# Mutational analysis of a minibinder against RecX

The target was the regulatory protein RecX from Bacteroidota.

Target sequence: MKLANWGVEPEKAQTILEHLEDENFLSEKRFAKMYTTSKVNQNKWGKVRIELELMKRNIPEKYISEAINEIDEEKYLKNFNVLVSFKSKESLDLNPLIRKQKIIAFLISKGYEEDYIQQNFHI

Starting binder sequence: MTLEEVERARRRVMQALLAFPDSSGGEGSSSEEAGSNVDVPAAMAAARAMRRWARLTRLLEELRQQ

Predicted structure:
Amino acid sequence: MKLANWGVEPEKAQTILEHLEDENFLSEKRFAKMYTTSKVNQNKWGKVRIELELMKRNIPEKYISEAINEIDEEKYLKNFNVLVSFKSKESLDLNPLIRKQKIIAFLISKGYEEDYIQQNFHI
Amino acid sequence: MTLEEVERARRRVMQALLAFPDSSGGEGSSSEEAGSNVDVPAAMAAARAMRRWARLTRLLEELRQQ
Repeated sequence: MKLANWGVEPEKAQTILEHLEDENFLSEKRFAKMYTTSKVNQNKWGKVRIELELMKRNIPEKYISEAINEIDEEKYLKNFNVLVSFKSKESLDLNPLIRKQKIIAFLISKGYEEDYIQQNFHI
Repeated sequence: MTLEEVERARRRVMQALLAFPDSSGGEGSSSEEAGSNVDVPAAMAAARAMRRWARLTRLLEELRQQ
């Protein structure tokens, strides 16, 4: 659609479109950060799940990466350990190998990276 | 692989990951309660797809820097 149909000169139309694109990118950047913080704090999601959900919402990948990189790593680890403890207690009646597999599967379903699980799962 | 081939493969893996059942569902579900009954085979398949996603993402970043 050309803005010229609404009485806007072509040169001014290009400038207006560039400004609208800039405002849209700033809004998407802010949304990515707010969404990420919310899911970490409220749902204890891992980074992979947050990344995929933001991609599903068509957020540019560079803003997704920025939001993920800004996650409070201490909070992220605390969330991880809370989830491990929770699932461990829920599975006490199971064979230890099966319990370990269920805990790992639970963490994957919350979106935690496999290498992060390997590095930080000590139970 | 060319940049276009990597992009196409990566999108395919993303679509597969989004199609995996999440026991907590999407954004509108209470995720803590929904995550207590995990399908282990499905989670392990998702883990394999996550590894492929990570590899393709790294490759894509390398190709874009050239």

All structures and binding outcomes described here came from computation rather than experiment.

## 1. V38D

Binder Val38, in the loop between the two helices, packed against target Ala105 and Phe106. In the computational screen, V38D was predicted to strengthen binding, and the variant became the best design so far. Asp38 formed salt bridges with target Lys87 and Lys102. These probably outweighed the lost nonpolar packing and the nearby negative charge of target Glu90.

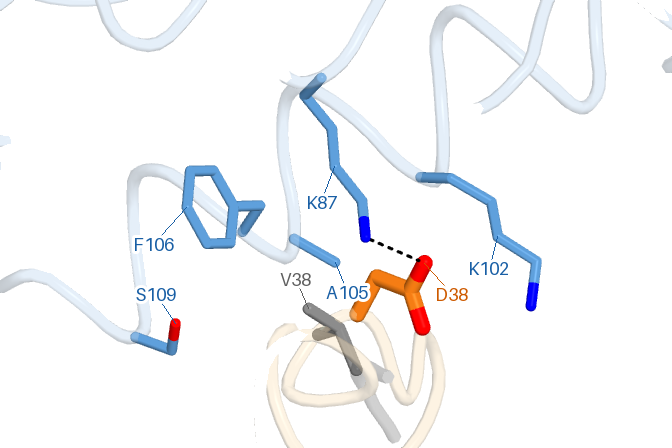
V38D beside target Lys87, Lys102, Ala105 and Phe106, with the old side chain in gray, the new one in orange and target residues in blue. These views use one predicted model apiece and draw its polar contacts as dashes; the text counts only contacts that most of the models share.

## 2. P21W

Binder Pro21, in helix 1, made no lasting contact with the target. Relative to the best design so far, P21W greatly raised predicted affinity and was carried forward. Trp21 packed against target Val48, Arg49, Leu52, Ser109 and Gly111 and hydrogen-bonded to the backbone of Ile108 and Ser109. The pose shifted, bringing binder Phe20 onto target Ile108 and Ser109 and binder Glu27 to target Tyr35. The large indole ring probably filled space that proline had left empty.

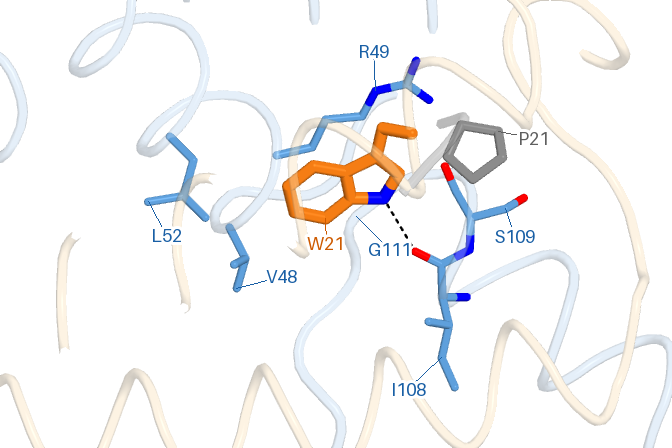
P21W with target Val48, Arg49, Leu52, Ile108, Ser109 and Gly111.

## 3. E32I

Glu32, in the binder loop, formed a salt bridge with target Lys44 and lay against Leu83 and Phe86. No effect on affinity was expected from E32I, and it was not retained. Ile32 kept the Phe86 contact and made a backbone hydrogen bond to target Lys110, which may have offset the lost charge pair.

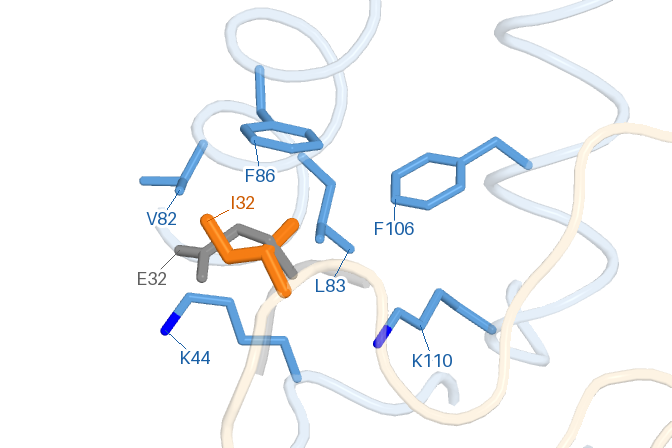
E32I with target Lys44, Leu83, Phe86 and Lys110.

## 4. A47R

Binder Ala47, in helix 2, only grazed target Ile108 and Glu114. In the A47R variant, modelled recognition of the target was essentially unchanged, so the mutation was set aside. Arg47 packed on target Ile104 and Ile108 and paired with Glu114. Binder Ala43 and Trp53 each lost a contact, possibly cancelling the gain.

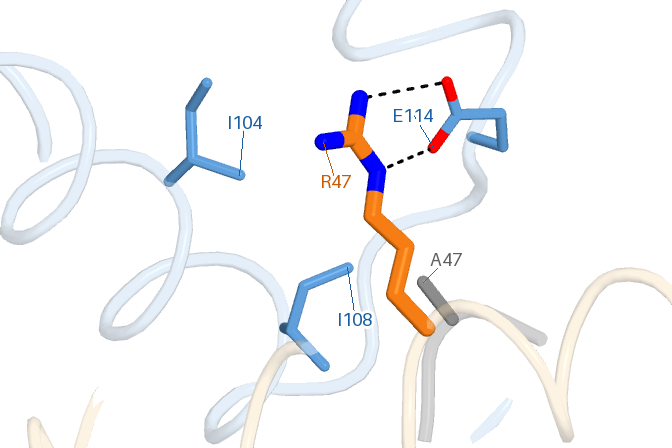
A47R with target Ile104, Ile108 and Glu114.

## 5. A34S

The backbone of binder loop residue Ala34 hydrogen-bonded to target Lys110. The model suggested that A34S left affinity about where it was, and alanine stayed. Ser34 had no stable partner, but binder Asn37 gained contacts with target Lys87 and Phe106. The loop appeared able to trade one set of contacts for another.

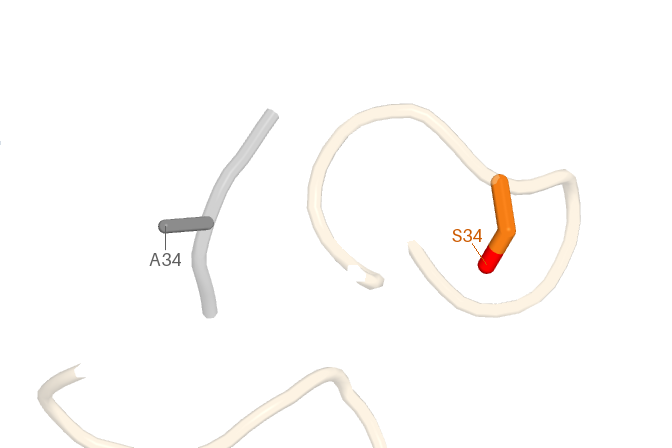
A34S, with the old binder overlaid on the new pose and no target residue near enough to draw.

## 6. N37L

Asn37, also in the binder loop, made a backbone hydrogen bond to target Ser109. N37L was predicted to leave binding roughly unchanged and was not adopted. Leu37 packed against target Lys102, while binder Asp38 stopped packing on Lys87 and Lys102, suggesting an even exchange between neighbors.

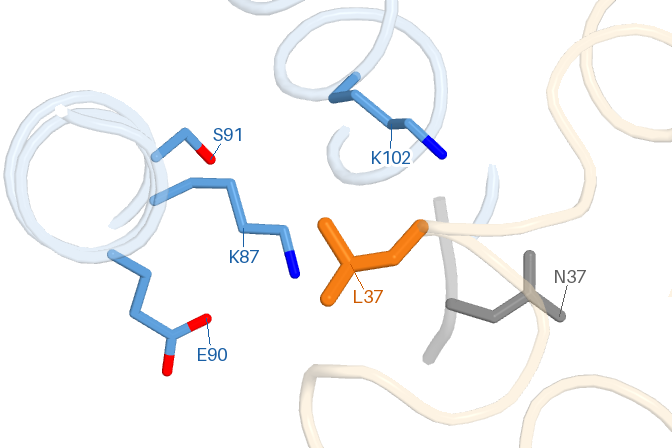
N37L near target Lys87, Glu90 and Lys102, with the old binder overlaid on the new pose.

## 7. W21F/E33Y/A47K

Binder Trp21 lay between target Val48, Arg49 and Leu52 and the Ile108–Gly111 stretch. Binder Glu33, in the loop, touched target Phe86 close to Glu90, and Ala47 brushed Ile108 and Glu114. Against the best design so far, W21F/E33Y/A47K held predicted affinity near baseline and was not kept.

Phe21 still packed on target Arg49, Ser109 and Gly111 but lacked the indole's hydrogen bonds. Tyr33 packed on target Leu83 and Phe86, and Lys47 on Ile108 and Glu114. Either phenylalanine was an adequate substitute or the other mutations compensated for it.

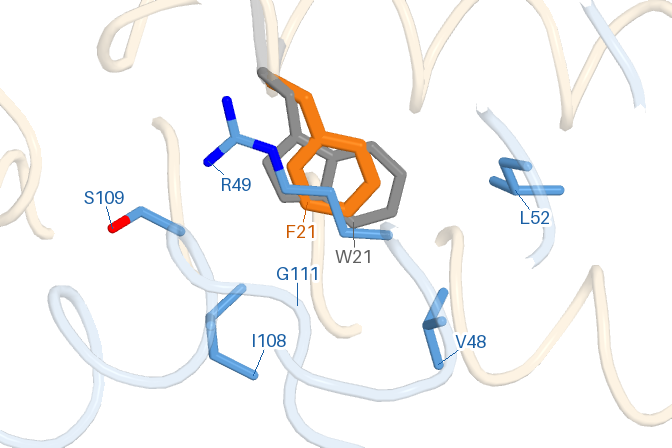
W21F with target Val48, Arg49, Leu52, Ile108, Ser109 and Gly111.

## 8. E33L/D38L/A43L

Binder Glu33 touched target Phe86, Asp38 paired with Lys87 and Lys102, and Ala43 in helix 2 packed on Ala105 and Ile108. The expected effect of E33L/D38L/A43L on affinity was detrimental, and the set was discarded. Leu33 made only glancing contacts, Leu38 made no steady ones, and Leu43 retained just target Ala105. Losing both salt bridges without replacement packing was a plausible cause, although no mutation was tested separately.

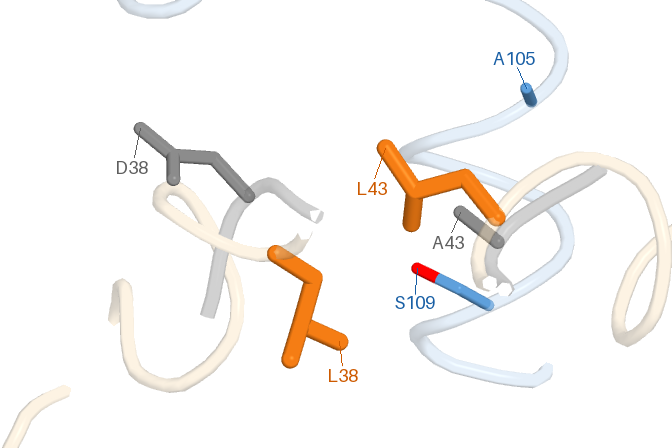
D38L and A43L near target Ala105 and Ser109, with the old binder overlaid on the new pose.

## 9. M14K

Binder Met14, in helix 1, rested on target Leu52 and Met55. In the M14K variant, computed recognition of the target was intact but not improved, so methionine remained. Lys14 touched the same two residues, presumably because its long aliphatic stem could stand in for methionine.

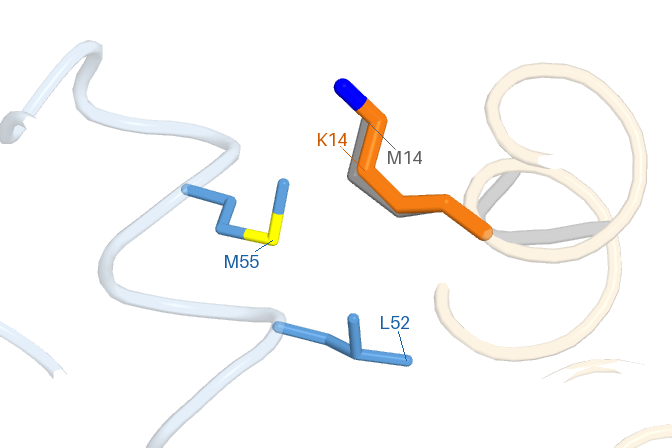
M14K with target Leu52 and Met55.

## 10. G35Y

Gly35, in the binder loop, made a backbone hydrogen bond to target Arg49. The model placed affinity after G35Y close to its previous level, and the mutation was dropped. Tyr35 of the binder found no lasting partner, and binder Glu32 and Glu33 left target Phe86. These loop contacts apparently contributed little.

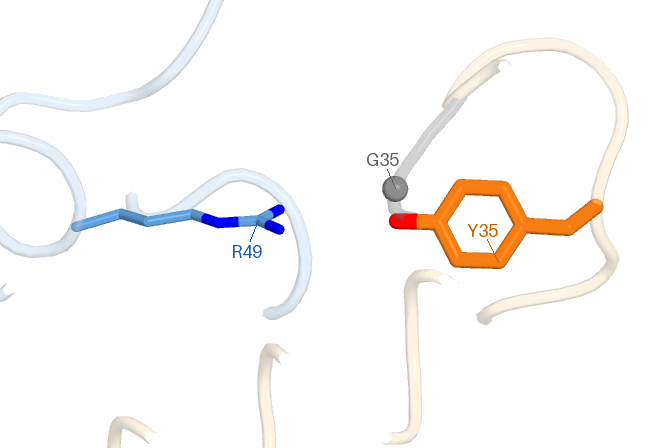
G35Y near target Arg49, with the old binder overlaid on the new pose.

## 11. S24L/E27S/V40A

Binder Ser24, in helix 1, skimmed target Ser109, and Val40 in helix 2 packed on Gln101 and Lys102. Binder loop residue Glu27 contacted target Tyr35 and Trp45 and formed salt bridges with Lys39 and Arg57, though it lay near Glu53. The screen predicted little change in binding for S24L/E27S/V40A, which was not taken forward.

Leu24 packed on target Ser109, Ser27 had no steady contact, and Ala40 only brushed Ala105. A new salt bridge from binder Glu33 to target Lys87 may have compensated, but the contacts did not fully explain why so many losses were tolerated.

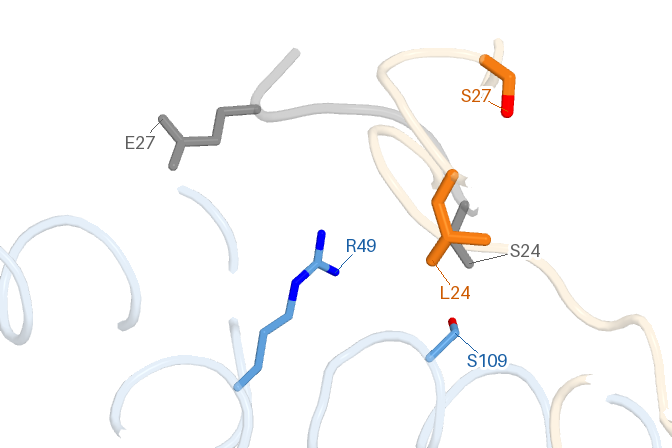
E27S and S24L near target Arg49 and Ser109, with the old binder overlaid on the new pose.

## 12. R10F/W21D/S31E

Binder Arg10, in helix 1, paired with target Glu61, Trp21 occupied its site by Val48 and Leu52, and Ser31 in the loop grazed Gln42 and Lys110. Compared with the best design so far, R10F/W21D/S31E sharply lowered predicted affinity and was rejected. No reliable pose emerged, so new contacts could not be assigned. Placing a small, charged residue in the tryptophan's largely nonpolar site was a likely contributor, though the other mutations may have shared responsibility.

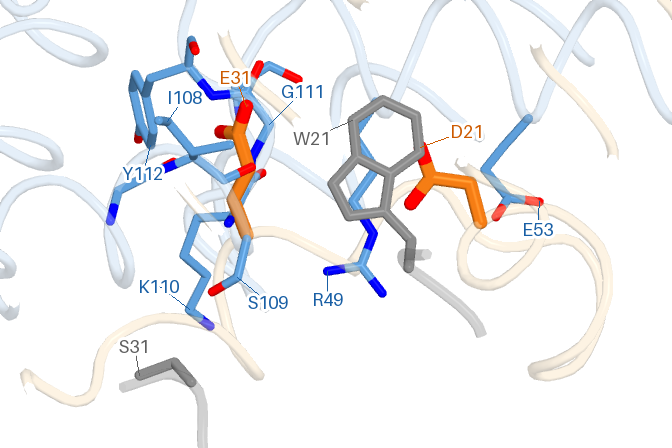
W21D and S31E near target Arg49, Glu53, Ile108, Ser109 and Lys110, with the variant overlaid on the earlier design's pose.

## 13. S31L

This step changed only binder Ser31, which lightly touched target Gln42 and Lys110. S31L had no appreciable effect on expected affinity and was not retained. Leu31 reached target Phe86, but binder Glu33 left that ring and Glu32 lost its salt bridge to target Lys44. The gain and losses probably balanced.

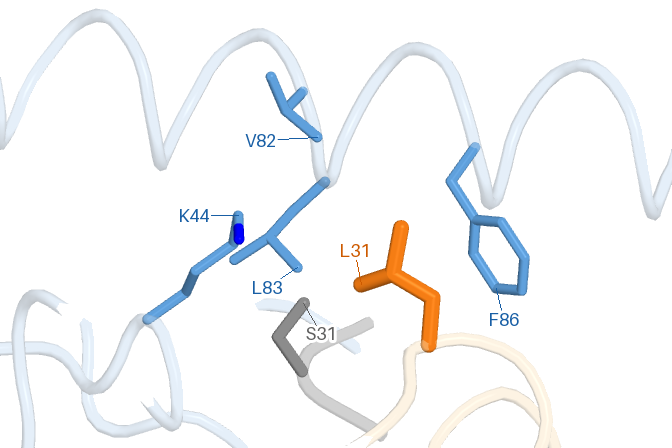
S31L near target Lys44, Leu83 and Phe86, with the old binder overlaid on the new pose.

## 14. E32I/D38V/T57N

Binder Glu32 contacted target Lys44, Leu83 and Phe86, Asp38 paired with Lys87 and Lys102, and Thr57 in helix 2 had no stable partner. In the E32I/D38V/T57N variant, predicted recognition of the target was better, making it the best design so far.

Ile32 packed on target Leu83 and Phe86 and made a backbone hydrogen bond to Lys110. The restored Val38 packed on target Ala105 and Ser109, while Asn57 only grazed Glu51. Binder Gly35 and Ser36 gained hydrogen bonds to target Ser109 and Lys87, respectively. E32I alone had been neutral and Asp38 had outperformed valine before Trp21 was introduced, so the benefit may have reflected a jointly reseated loop. No single mutation could be credited.

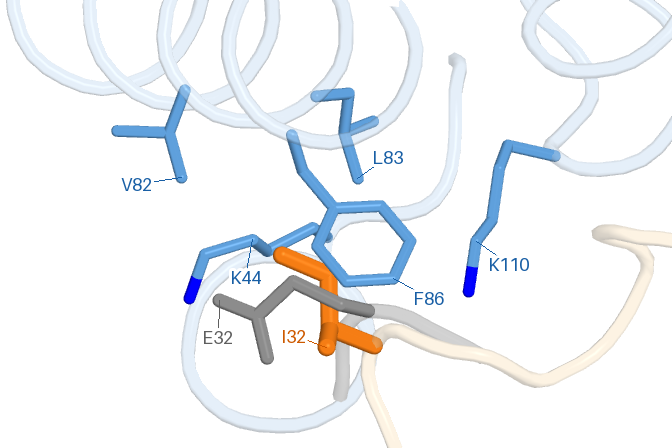
E32I with target Lys44, Val82, Leu83, Phe86 and Lys110.

## 15. L18D/W21P/R64E

In binder helix 1, Leu18 packed on target Leu52, Glu53 and Lys56, and Trp21 filled the adjoining site. Arg64, in helix 2, had no regular target contact. The model suggested that L18D/W21P/R64E left affinity far lower than before, and the set was discarded. The variant could not be placed on the target with confidence. Reversing step 2 probably accounted for part of the loss, and Asp18 would have put a negative charge near target Leu52 and Glu53.

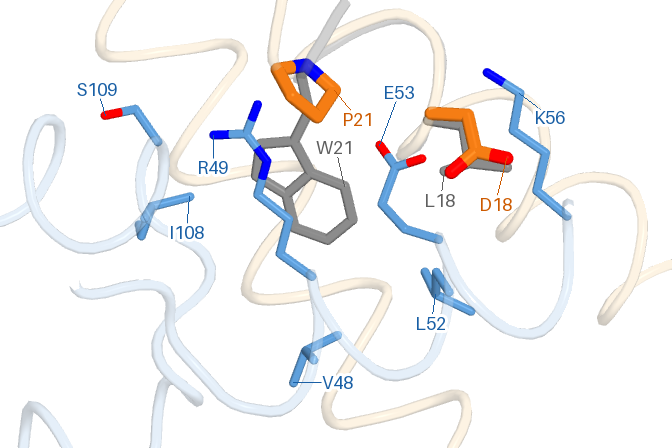
W21P and L18D near target Val48, Leu52, Glu53 and Lys56, with the variant overlaid on the earlier design's pose.

## 16. M44P

Binder Met44, in helix 2, packed on target Ala105. M44P was predicted to weaken binding and was not kept. Pro44 made no lasting contact, and binder Ile32, Gly35 and Ser36 each lost a hydrogen bond to the target. Because the Ala105 contact had also disappeared during the improvement in step 1, the likelier cause was that proline, lacking a backbone NH, disturbed the helix and the preceding loop.

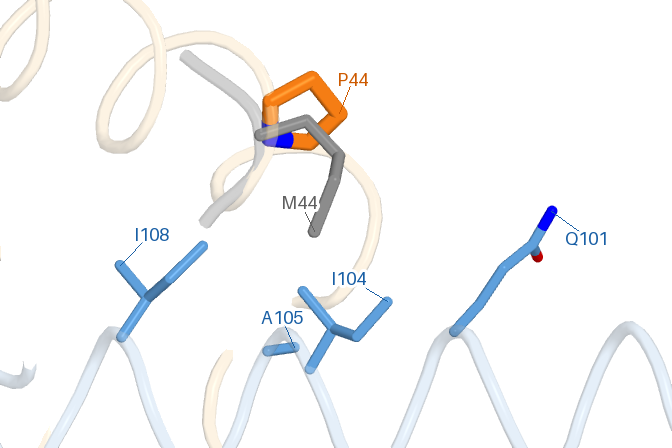
M44P with target Gln101, Ile104, Ala105 and Ile108.

## 17. S36Y

Ser36, in the binder loop, hydrogen-bonded to target Lys87 and Glu90 and touched Phe106. With the best design so far as the baseline, S36Y kept computed affinity about level and was set aside. Tyr36 packed on target Phe86, Lys87, Glu90 and Phe106 and retained the backbone bond to Lys87. Broader packing seemed only to replace the serine's side-chain hydrogen bonds.

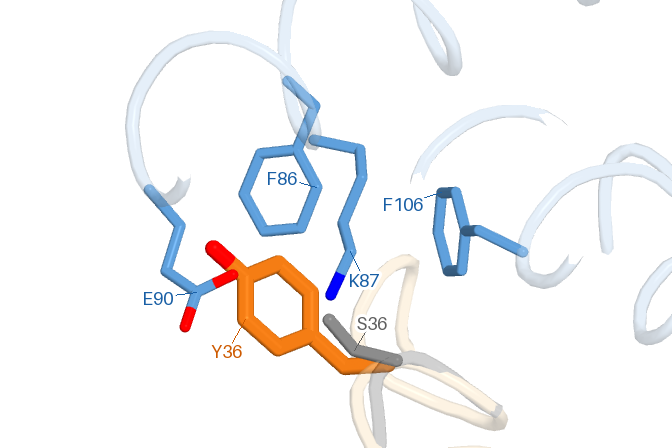
S36Y with target Phe86, Lys87, Glu90 and Phe106.

## 18. W21S

Binder Trp21 still packed from target Val48 and Leu52 across to Gly111 and bonded to the backbone of Ile108 and Ser109. The expected effect of W21S on affinity was detrimental, so tryptophan was retained. Ser21 contacted only target Arg49. This single mutation supported the inference that the site needed a large ring to span it.

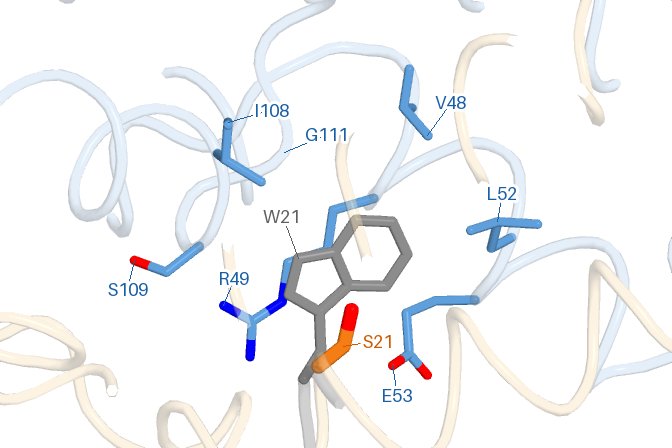
W21S with target Val48, Arg49, Leu52, Ile108, Ser109 and Gly111.

## Final design and target preferences

The best design overall came from step 14 and was predicted to bind far better than the start, with a confidently modelled interface. It carried P21W/E32I/T57N, position 38 having returned to valine.

Final binder sequence: MTLEEVERARRRVMQALLAFWDSSGGEGSSSIEAGSNVDVPAAMAAARAMRRWARLNRLLEELRQQ

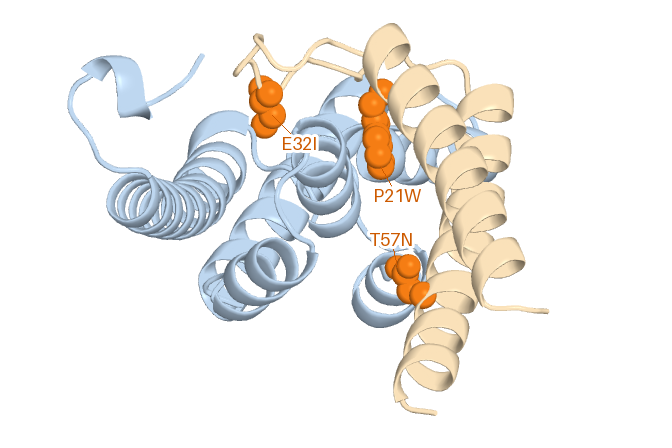
The final complex, with the target in pale blue, the binder in pale orange and side chains that differ from the start as orange spheres.

Above all, the predictions favored a large aromatic residue at binder position 21, between target Val48, Arg49 and Leu52 and the Ile108–Gly111 stretch. Tryptophan supplied both packing and hydrogen bonds, and phenylalanine was tolerated in one combination. Around it, binder Met14, Leu17, Leu18 and Trp53 covered the target's Leu52/Met55 patch, while Phe20, Ala43, Met44 and Ala47 lined Ala105 and Ile108. These positions held nonpolar side chains, although lysine also served at 14 and arginine at 47. Binder Arg10 and Arg51 paired with target Glu61 and Glu114, but neither was tested alone.

In the binder loop, the preferred side chain depended on context. The predictions favored aspartate at 38 against target Lys87 and Lys102 in the starting design, and later valine on Ala105 in combination with Ile32 on Leu83 and Phe86 and with Asn57. Extra bulk at binder positions 31 and 35–37 brought no predicted gain. The results argued against small residues at 21, proline at 44 in helix 2 and, less certainly, an acidic residue at 18 or leucines at 33, 38 and 43 together.